Biochemist: The target is a thiol-disulfide isomerase/thioredoxin from Bacteroidota.

Target sequence: MKTYNSAYGKEIARKIASLKGGSPGSKAFEFQAADINGKPLELAVFKGKYVLLDFWASWCVPCRKGNPHLIDLYGKYKNKGFEIIGVASDDQNPAAWLKAVEQDKIEIWNHVLSGLKMEKGEFDRSKSISDHYGISTLPTKILINPEGIIVGRYGSGAGTDDELDKKLAEVFGAQ

Starting minibinder: GLSEKEKYRYFIGEMMERIPSSVDAGAFTDEDIKENFEKQKDSVKEKFPEAFDEFVEFFKSLLNR

In silico complex, binder last:
Amino acid sequence: MKTYNSAYGKEIARKIASLKGGSPGSKAFEFQAADINGKPLELAVFKGKYVLLDFWASWCVPCRKGNPHLIDLYGKYKNKGFEIIGVASDDQNPAAWLKAVEQDKIEIWNHVLSGLKMEKGEFDRSKSISDHYGISTLPTKILINPEGIIVGRYGSGAGTDDELDKKLAEVFGAQ
Amino acid sequence: GLSEKEKYRYFIGEMMERIPSSVDAGAFTDEDIKENFEKQKDSVKEKFPEAFDEFVEFFKSLLNR
């Protein structure tokens, strides 16, 4: 399996992000999806705030292990104009999604499914939020500024929590 | 639509499709891979037993990469 070279896998992930426009400097892909309560949620409603898109799944062990830290960040910055939208790759098992949100105590922020659909026995990715942001690995987080521009992309691996923490402190903590 | 068994099959399929690239990128430690298997194995055996052997071999291959 030649795909297990971690340097090669990271290069492919960067190429996918570049092709899909999910890189810093790009305008964030606008989406509308039903939230965890079945109500419409539009990314555009959050203009004027910093928005962190948290790409995860109920089955993603490292995503789940990172949720306590994300709760801490949310508590620290939510009243300073910081929002989180969890985008879960659980479209085919919403019950697992709902259970994970409850178990990890992350009901405190916004949640949608990625929008992967099943058509005639095959996956249809045309409406998938994750695919529009070029998400090939989990966890991945994308930070969007108040103008709707991507200003950070935080993938997997060592040091990525530190990079996000520093960015948020830079944005909110200096003032 | 889809039966509950078919929905579960597609859920497991999406998980197995996404895990290799995340492992390659360094997101999953060996312990994370083992924990992922342990958390899902009973559900797979119950709801999708015909795929259980393939599910086991998939996680073995990730650990033996």

Structural biologist: Every structure and outcome here is a computed prediction, with no binding measurements behind it.

Biochemist: How would Ser22Asn in the binder change the interaction with the target?

Structural biologist: It is predicted to weaken it greatly. Like serine, asparagine in this first-helix position touches target Thr137 and hydrogen-bonds to the Leu138 backbone. However, binder Arg18 loses its hydrogen bond to the target's Ile135 backbone, so the larger side chain may disturb the fit along this loop. The starting design remains the reference.

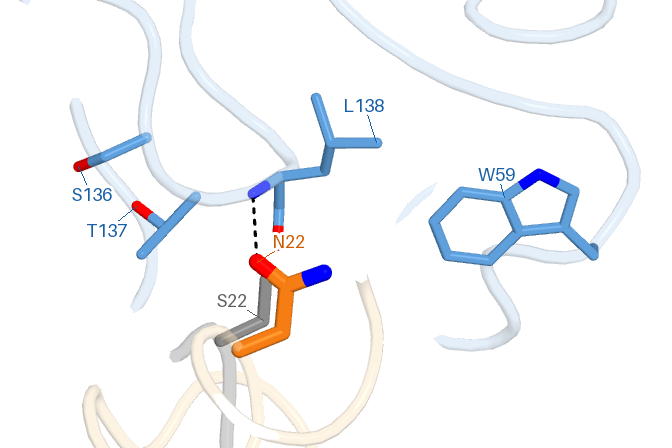
Ser22Asn near target Thr137 and Leu138, with the old side chain gray, the new one orange and target residues blue. These views use one predicted model apiece and draw its polar contacts as dashes; the text goes by what most predictions agree on, which may be fewer bonds.

Biochemist: What is the impact of Asp24Val + Asn36Trp on binding strength?

Structural biologist: Predicted strength falls sharply, and the binder has no reliable placement. Its Asp24 has no stable target contact, while Asn36, in the second helix, rests against target Val61. Tryptophan may be too bulky there, but either mutation could be responsible.

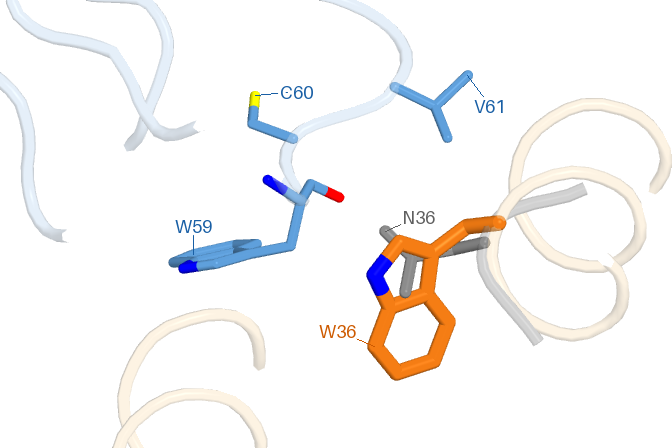
Asn36Trp, overlaid on the reference pose, near target Trp59, Cys60 and Val61.

Biochemist: Quick check on Asp24Ile + Leu62Ala: gain, loss or wash?

Structural biologist: A large predicted loss, again without a trustworthy pose. Neither binder residue steadily touches the target, so contacts don't explain it. Shrinking Leu62 in the third helix might loosen the fold, or Asp24, replaced in both this trial and the previous one, might matter indirectly.

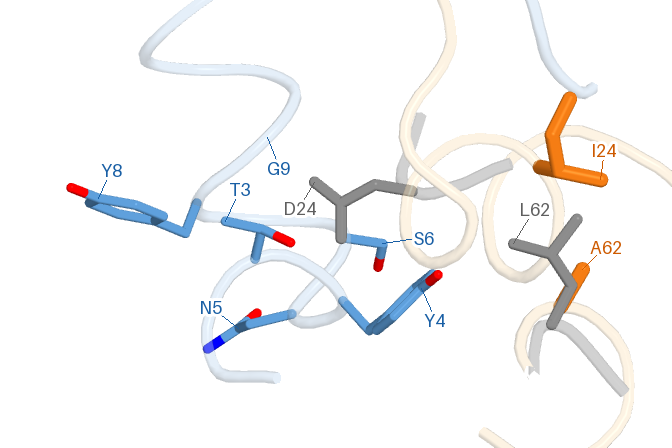
Asp24Ile + Leu62Ala, overlaid on the reference pose, with target Tyr4, Asn5 and Tyr8.

Biochemist: Does Tyr10Leu + Met15Phe bind less or more avidly than the reference?

Structural biologist: Far less avidly, by the prediction. In the binder's first helix, Tyr10 lies against target Gln92, Met118 and Phe123, whereas leucine misses Gln92. Phe15 meets target Trp59 just as methionine does. Shorter reach at 10 or a rigid ring at 15 could be the cost.

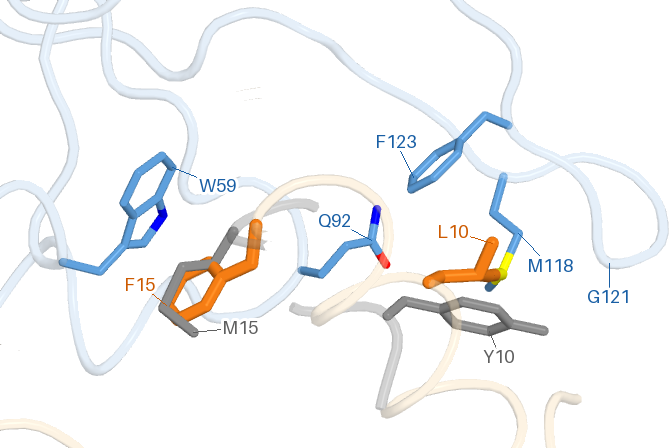
Tyr10Leu + Met15Phe with target Trp59, Gln92, Met118 and Phe123.

Biochemist: Would the binder bind better or worse after Ile19Trp?

Structural biologist: Much worse, in the model. Binder Ile19 nestles against target Trp59 from the first helix, and with tryptophan there, no convincing complex forms. I infer that the space suits a compact hydrophobic side chain and cannot take a second indole ring.

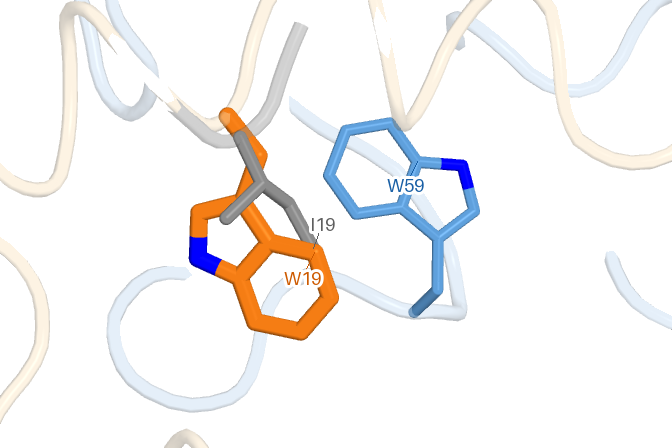
Ile19Trp beside target Trp59.

Biochemist: Is Lys7Leu + Tyr8Trp harmful or helpful to the complex?

Structural biologist: Harmful, as computed. These first-helix residues sit at the rim: binder position 7 only grazes target Gln92, as lysine or leucine, and Tyr8's faint contact with target Asn93 disappears with tryptophan. Such small differences explain little.

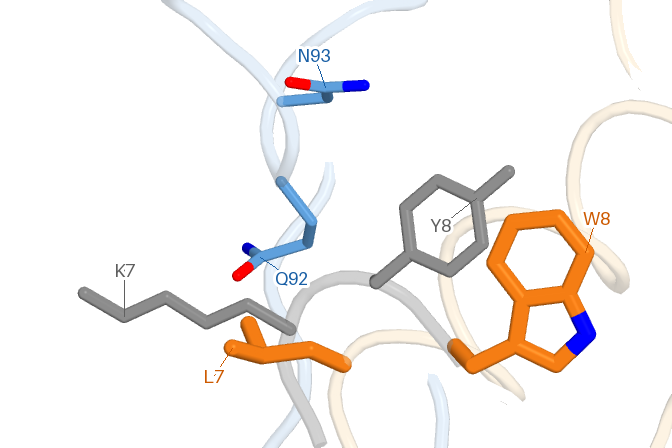
Lys7Leu + Tyr8Trp near target Gln92 and Asn93.

Biochemist: How would Asn36Leu change the interaction?

Structural biologist: It likely wouldn't change it, as the prediction is about level. Binder residue 36 swaps target Val61 for Trp59, apparently an even trade. A medium-sized hydrophobic side chain seems tolerated, but the reference keeps asparagine.

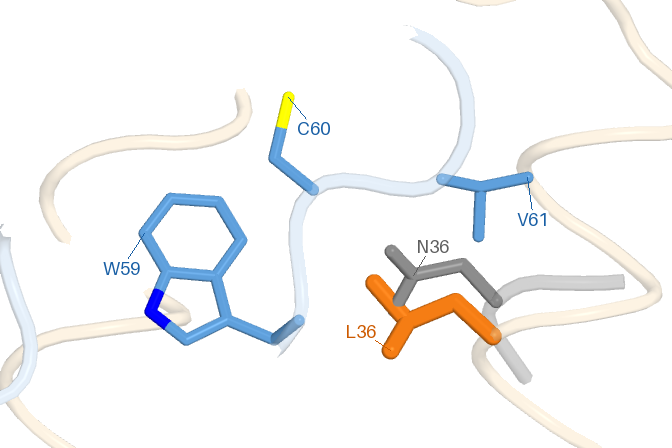
Asn36Leu with target Trp59, Cys60 and Val61.

Biochemist: What does Arg18His do to binding strength?

Structural biologist: Predicted strength decreases. Binder Arg18 leans on target Trp59 and hydrogen-bonds to the Ile135 backbone, despite lying near the target's similarly charged Arg125. Histidine keeps only Trp59. Binder Glu14 gains contact with target Asp90 and hydrogen bonds to the Asp91 and Gln92 backbones, but these apparently cannot replace arginine's long reach.

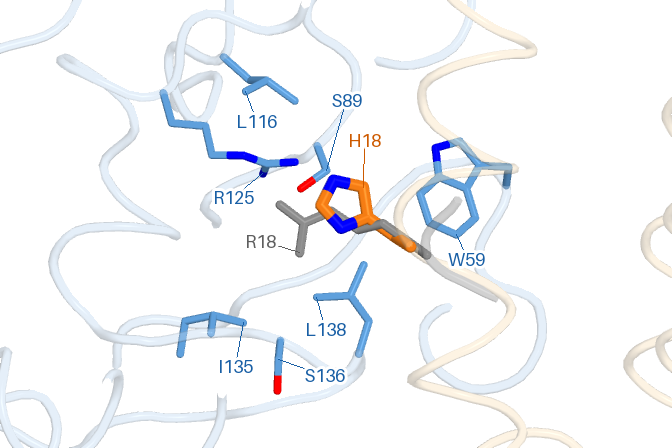
Arg18His with target Trp59, Arg125 and Ile135.

Biochemist: Glu14Gln + Met15Tyr: gain, loss or wash?

Structural biologist: A heavy predicted loss, with no dependable pose. Binder Glu14 touches target Ser89 and Leu116 and lies near Asp91, so removing its charge could have eased repulsion. Yet this is a second variant with a ring at 15, beside target Trp59, to fare badly. That suggests flexible methionine fits better, though neither trial isolates it.

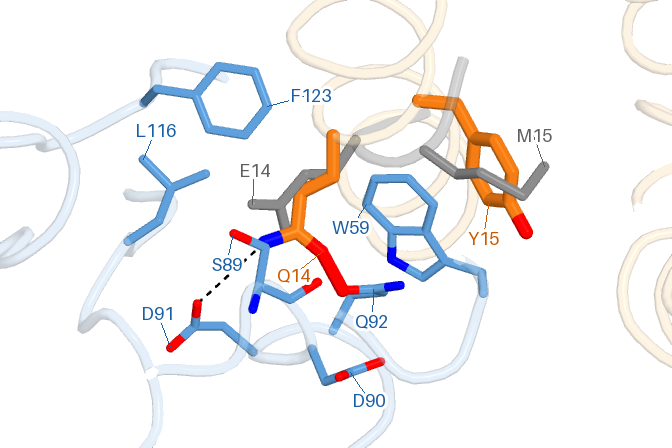
Glu14Gln + Met15Tyr with target Trp59, Ser89, Asp91 and Leu116.

Biochemist: Does Ser43Glu bind less or more avidly than the reference?

Structural biologist: More avidly, according to the model, so it becomes the new reference. Neither serine nor glutamate at this second-helix position makes a lasting target contact here, leaving the gain unexplained. Glutamate's greater helix propensity is one possibility.

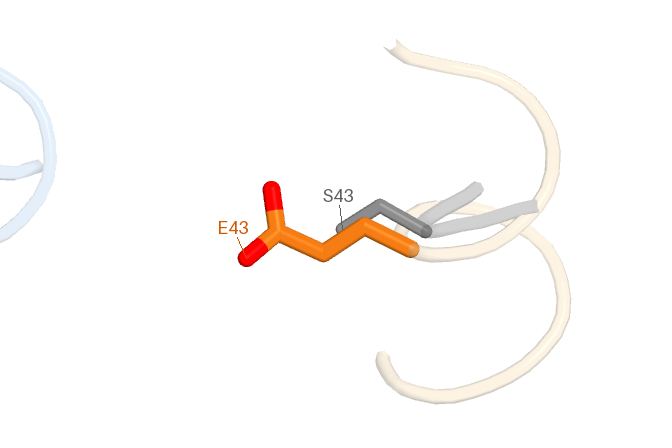
Ser43Glu, with no target residue close enough to be drawn.

Biochemist: Better or worse after Tyr10Trp + Glu17Tyr?

Structural biologist: Better, in the prediction, and both mutations join the reference. Binder Tyr10 now touches target Gln92 and Met118, and tryptophan adds Gly121 and Phe123. Binder Tyr17 lies against target Arg125, giving up glutamate's salt bridge, but binder Glu14 takes over that bridge and is no longer close to target Asp91. Broader aromatic coverage and better charge pairing may both contribute.

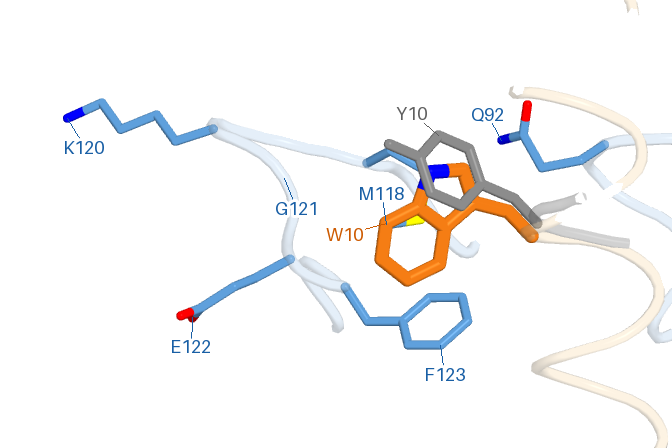
Tyr10Trp with target Gln92, Met118, Gly121 and Phe123.

Biochemist: Is Phe11Leu + Glu14Ile harmful or helpful?

Structural biologist: Very harmful, as modelled, leaving the binder's position uncertain. In the reference, binder Phe11 spans target Trp59, Asp90, Gln92 and Asn93, while Glu14 touches Leu116 and pairs with Arg125. Leucine offers less surface and isoleucine cannot form a salt bridge, so either could matter.

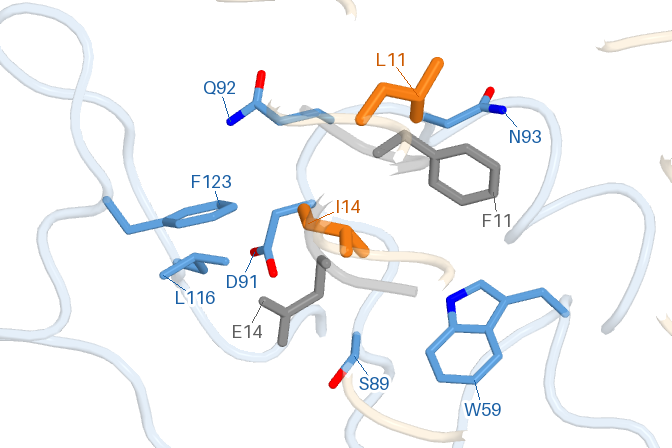
Phe11Leu + Glu14Ile, overlaid on the reference pose, with target Trp59, Gln92, Asn93 and Leu116.

Biochemist: How would Asn36Met + Lys39Tyr change the interaction?

Structural biologist: It is expected to strengthen it, and both are carried forward. Binder Met36 keeps target Val61 and adds Pro62. Tyr39, a helical turn away, meets target Ser58 and Trp59, where lysine has no consistent contact. The pair plausibly covers more of this hydrophobic patch, though I can't divide the credit.

The binder's first helix adjusts too. Glu6 touches target Gly121 and Arg9 hydrogen-bonds to that residue's backbone, while Trp10 trades Gly121 for Asp91, and Phe11 loses Trp59 and Gln92.

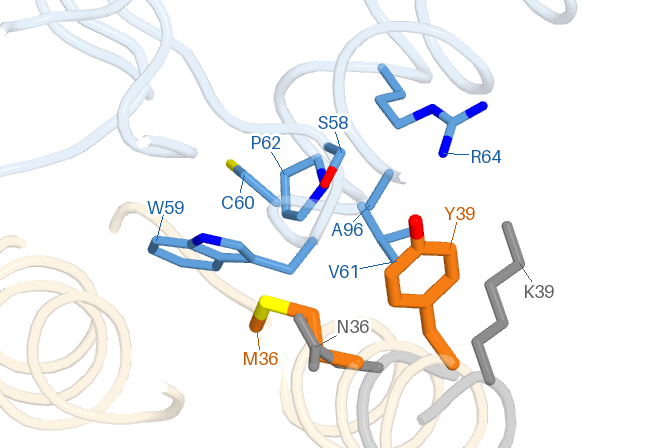
Asn36Met + Lys39Tyr with target Ser58, Trp59, Val61 and Pro62.

Biochemist: What is the impact of Ile19Glu + Ser21Glu?

Structural biologist: Computed binding strength drops steeply, and no credible pose emerges. Binder Ile19 sits against target Trp59, and Ser21 hydrogen-bonds to the target's Ser136 backbone. Burying a charge beside the indole is probably costly, and glutamate may be too long to replace the serine, but the effects aren't separated.

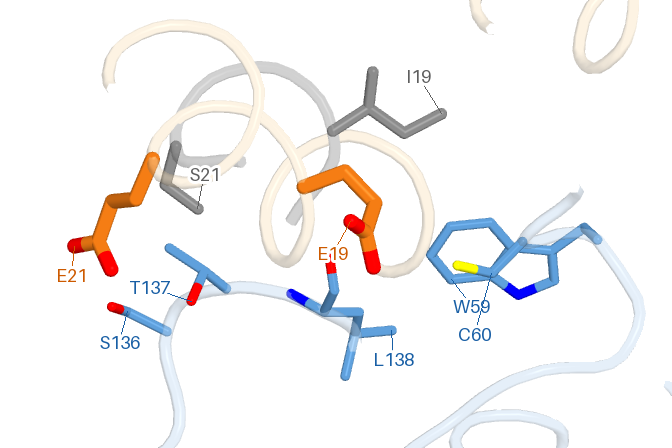
Ile19Glu + Ser21Glu, overlaid on the reference pose, with target Trp59 and Ser136.

Biochemist: Phe28Arg: gain, loss or wash?

Structural biologist: A large predicted loss. From the loop between the binder's first two helices, Phe28 fits against target Cys60, Pro62 and Leu138. With arginine, the model cannot place the binder with confidence, presumably because this nonpolar patch offers a charge no partner.

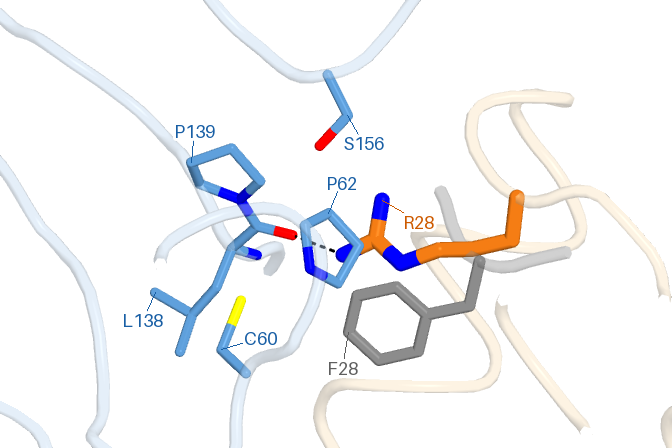
Phe28Arg with target Cys60, Pro62 and Leu138.

Biochemist: Does Leu2Ile + Arg18Ser bind less or more avidly than the reference?

Structural biologist: Less avidly, the model suggests. Near the binder's N-terminus, isoleucine loses Leu2's contact with target Met118. Binder Arg18 by now forms a salt bridge to target Asp131, bonds to the Ile135 backbone and touches Leu138; serine keeps only Leu138. Binder Glu6 and Ser21 also lose their holds on target Gly121 and Ser136.

New contacts, binder Glu14 with target Trp59 and binder Ala25 with target Lys10, don't appear to compensate. The result agrees with Arg18His, although Leu2Ile may contribute.

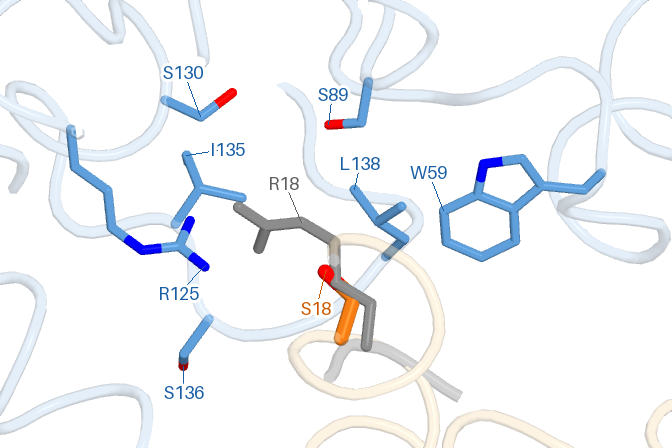
Leu2Ile + Arg18Ser with target Trp59, Arg125, Ile135 and Leu138.

Biochemist: Which design is best overall?

Structural biologist: The one carrying Tyr10Trp + Glu17Tyr + Asn36Met + Lys39Tyr + Ser43Glu. It is predicted to be far better than the start, with a confidently modelled interface. In this complex, binder Glu43 hydrogen-bonds to target Asn93, while Tyr17 no longer shows a steady contact.

Final sequence: GLSEKEKYRWFIGEMMYRIPSSVDAGAFTDEDIKEMFEYQKDEVKEKFPEAFDEFVEFFKSLLNR

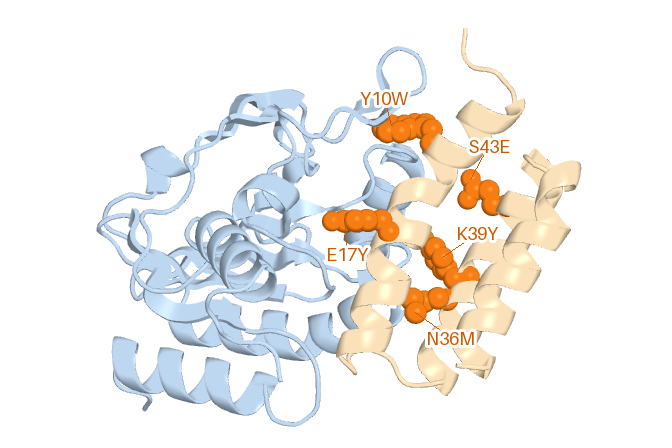
The whole final complex, with the target pale blue, the binder pale orange and side chains that differ from the start as orange spheres.

Biochemist: What does this target want from a binder?

Structural biologist: The predictions favor hydrophobic cover over the target's Trp59-to-Pro62 stretch: flexible Met15 and compact Ile19 against Trp59, Phe28 against Cys60 and Pro62, and Met36 together with Tyr39 alongside. They also favor a large aromatic at binder position 10, by target Met118 and Phe123, and keeping Phe11, by target Asn93.

Around that core, the preferred design uses long, charged Arg18 to reach target Asp131 and the Ile135 backbone, and small serines at 21 and 22 to bond to the backbones of target Ser136 and Leu138. Binder Glu14 pairs with target Arg125, and binder Asp32 and Glu35 with target Lys65, though those two are never varied. Glutamate is preferred over serine at binder position 43.

The clearest things to avoid in the binder are tryptophan at 19, asparagine at 22, arginine at 28 and shortening Arg18. Rings at 15, charge at 19, tryptophan at 36 and hydrophobic replacements for Asp24 also look unfavorable, but that evidence comes only from paired mutations.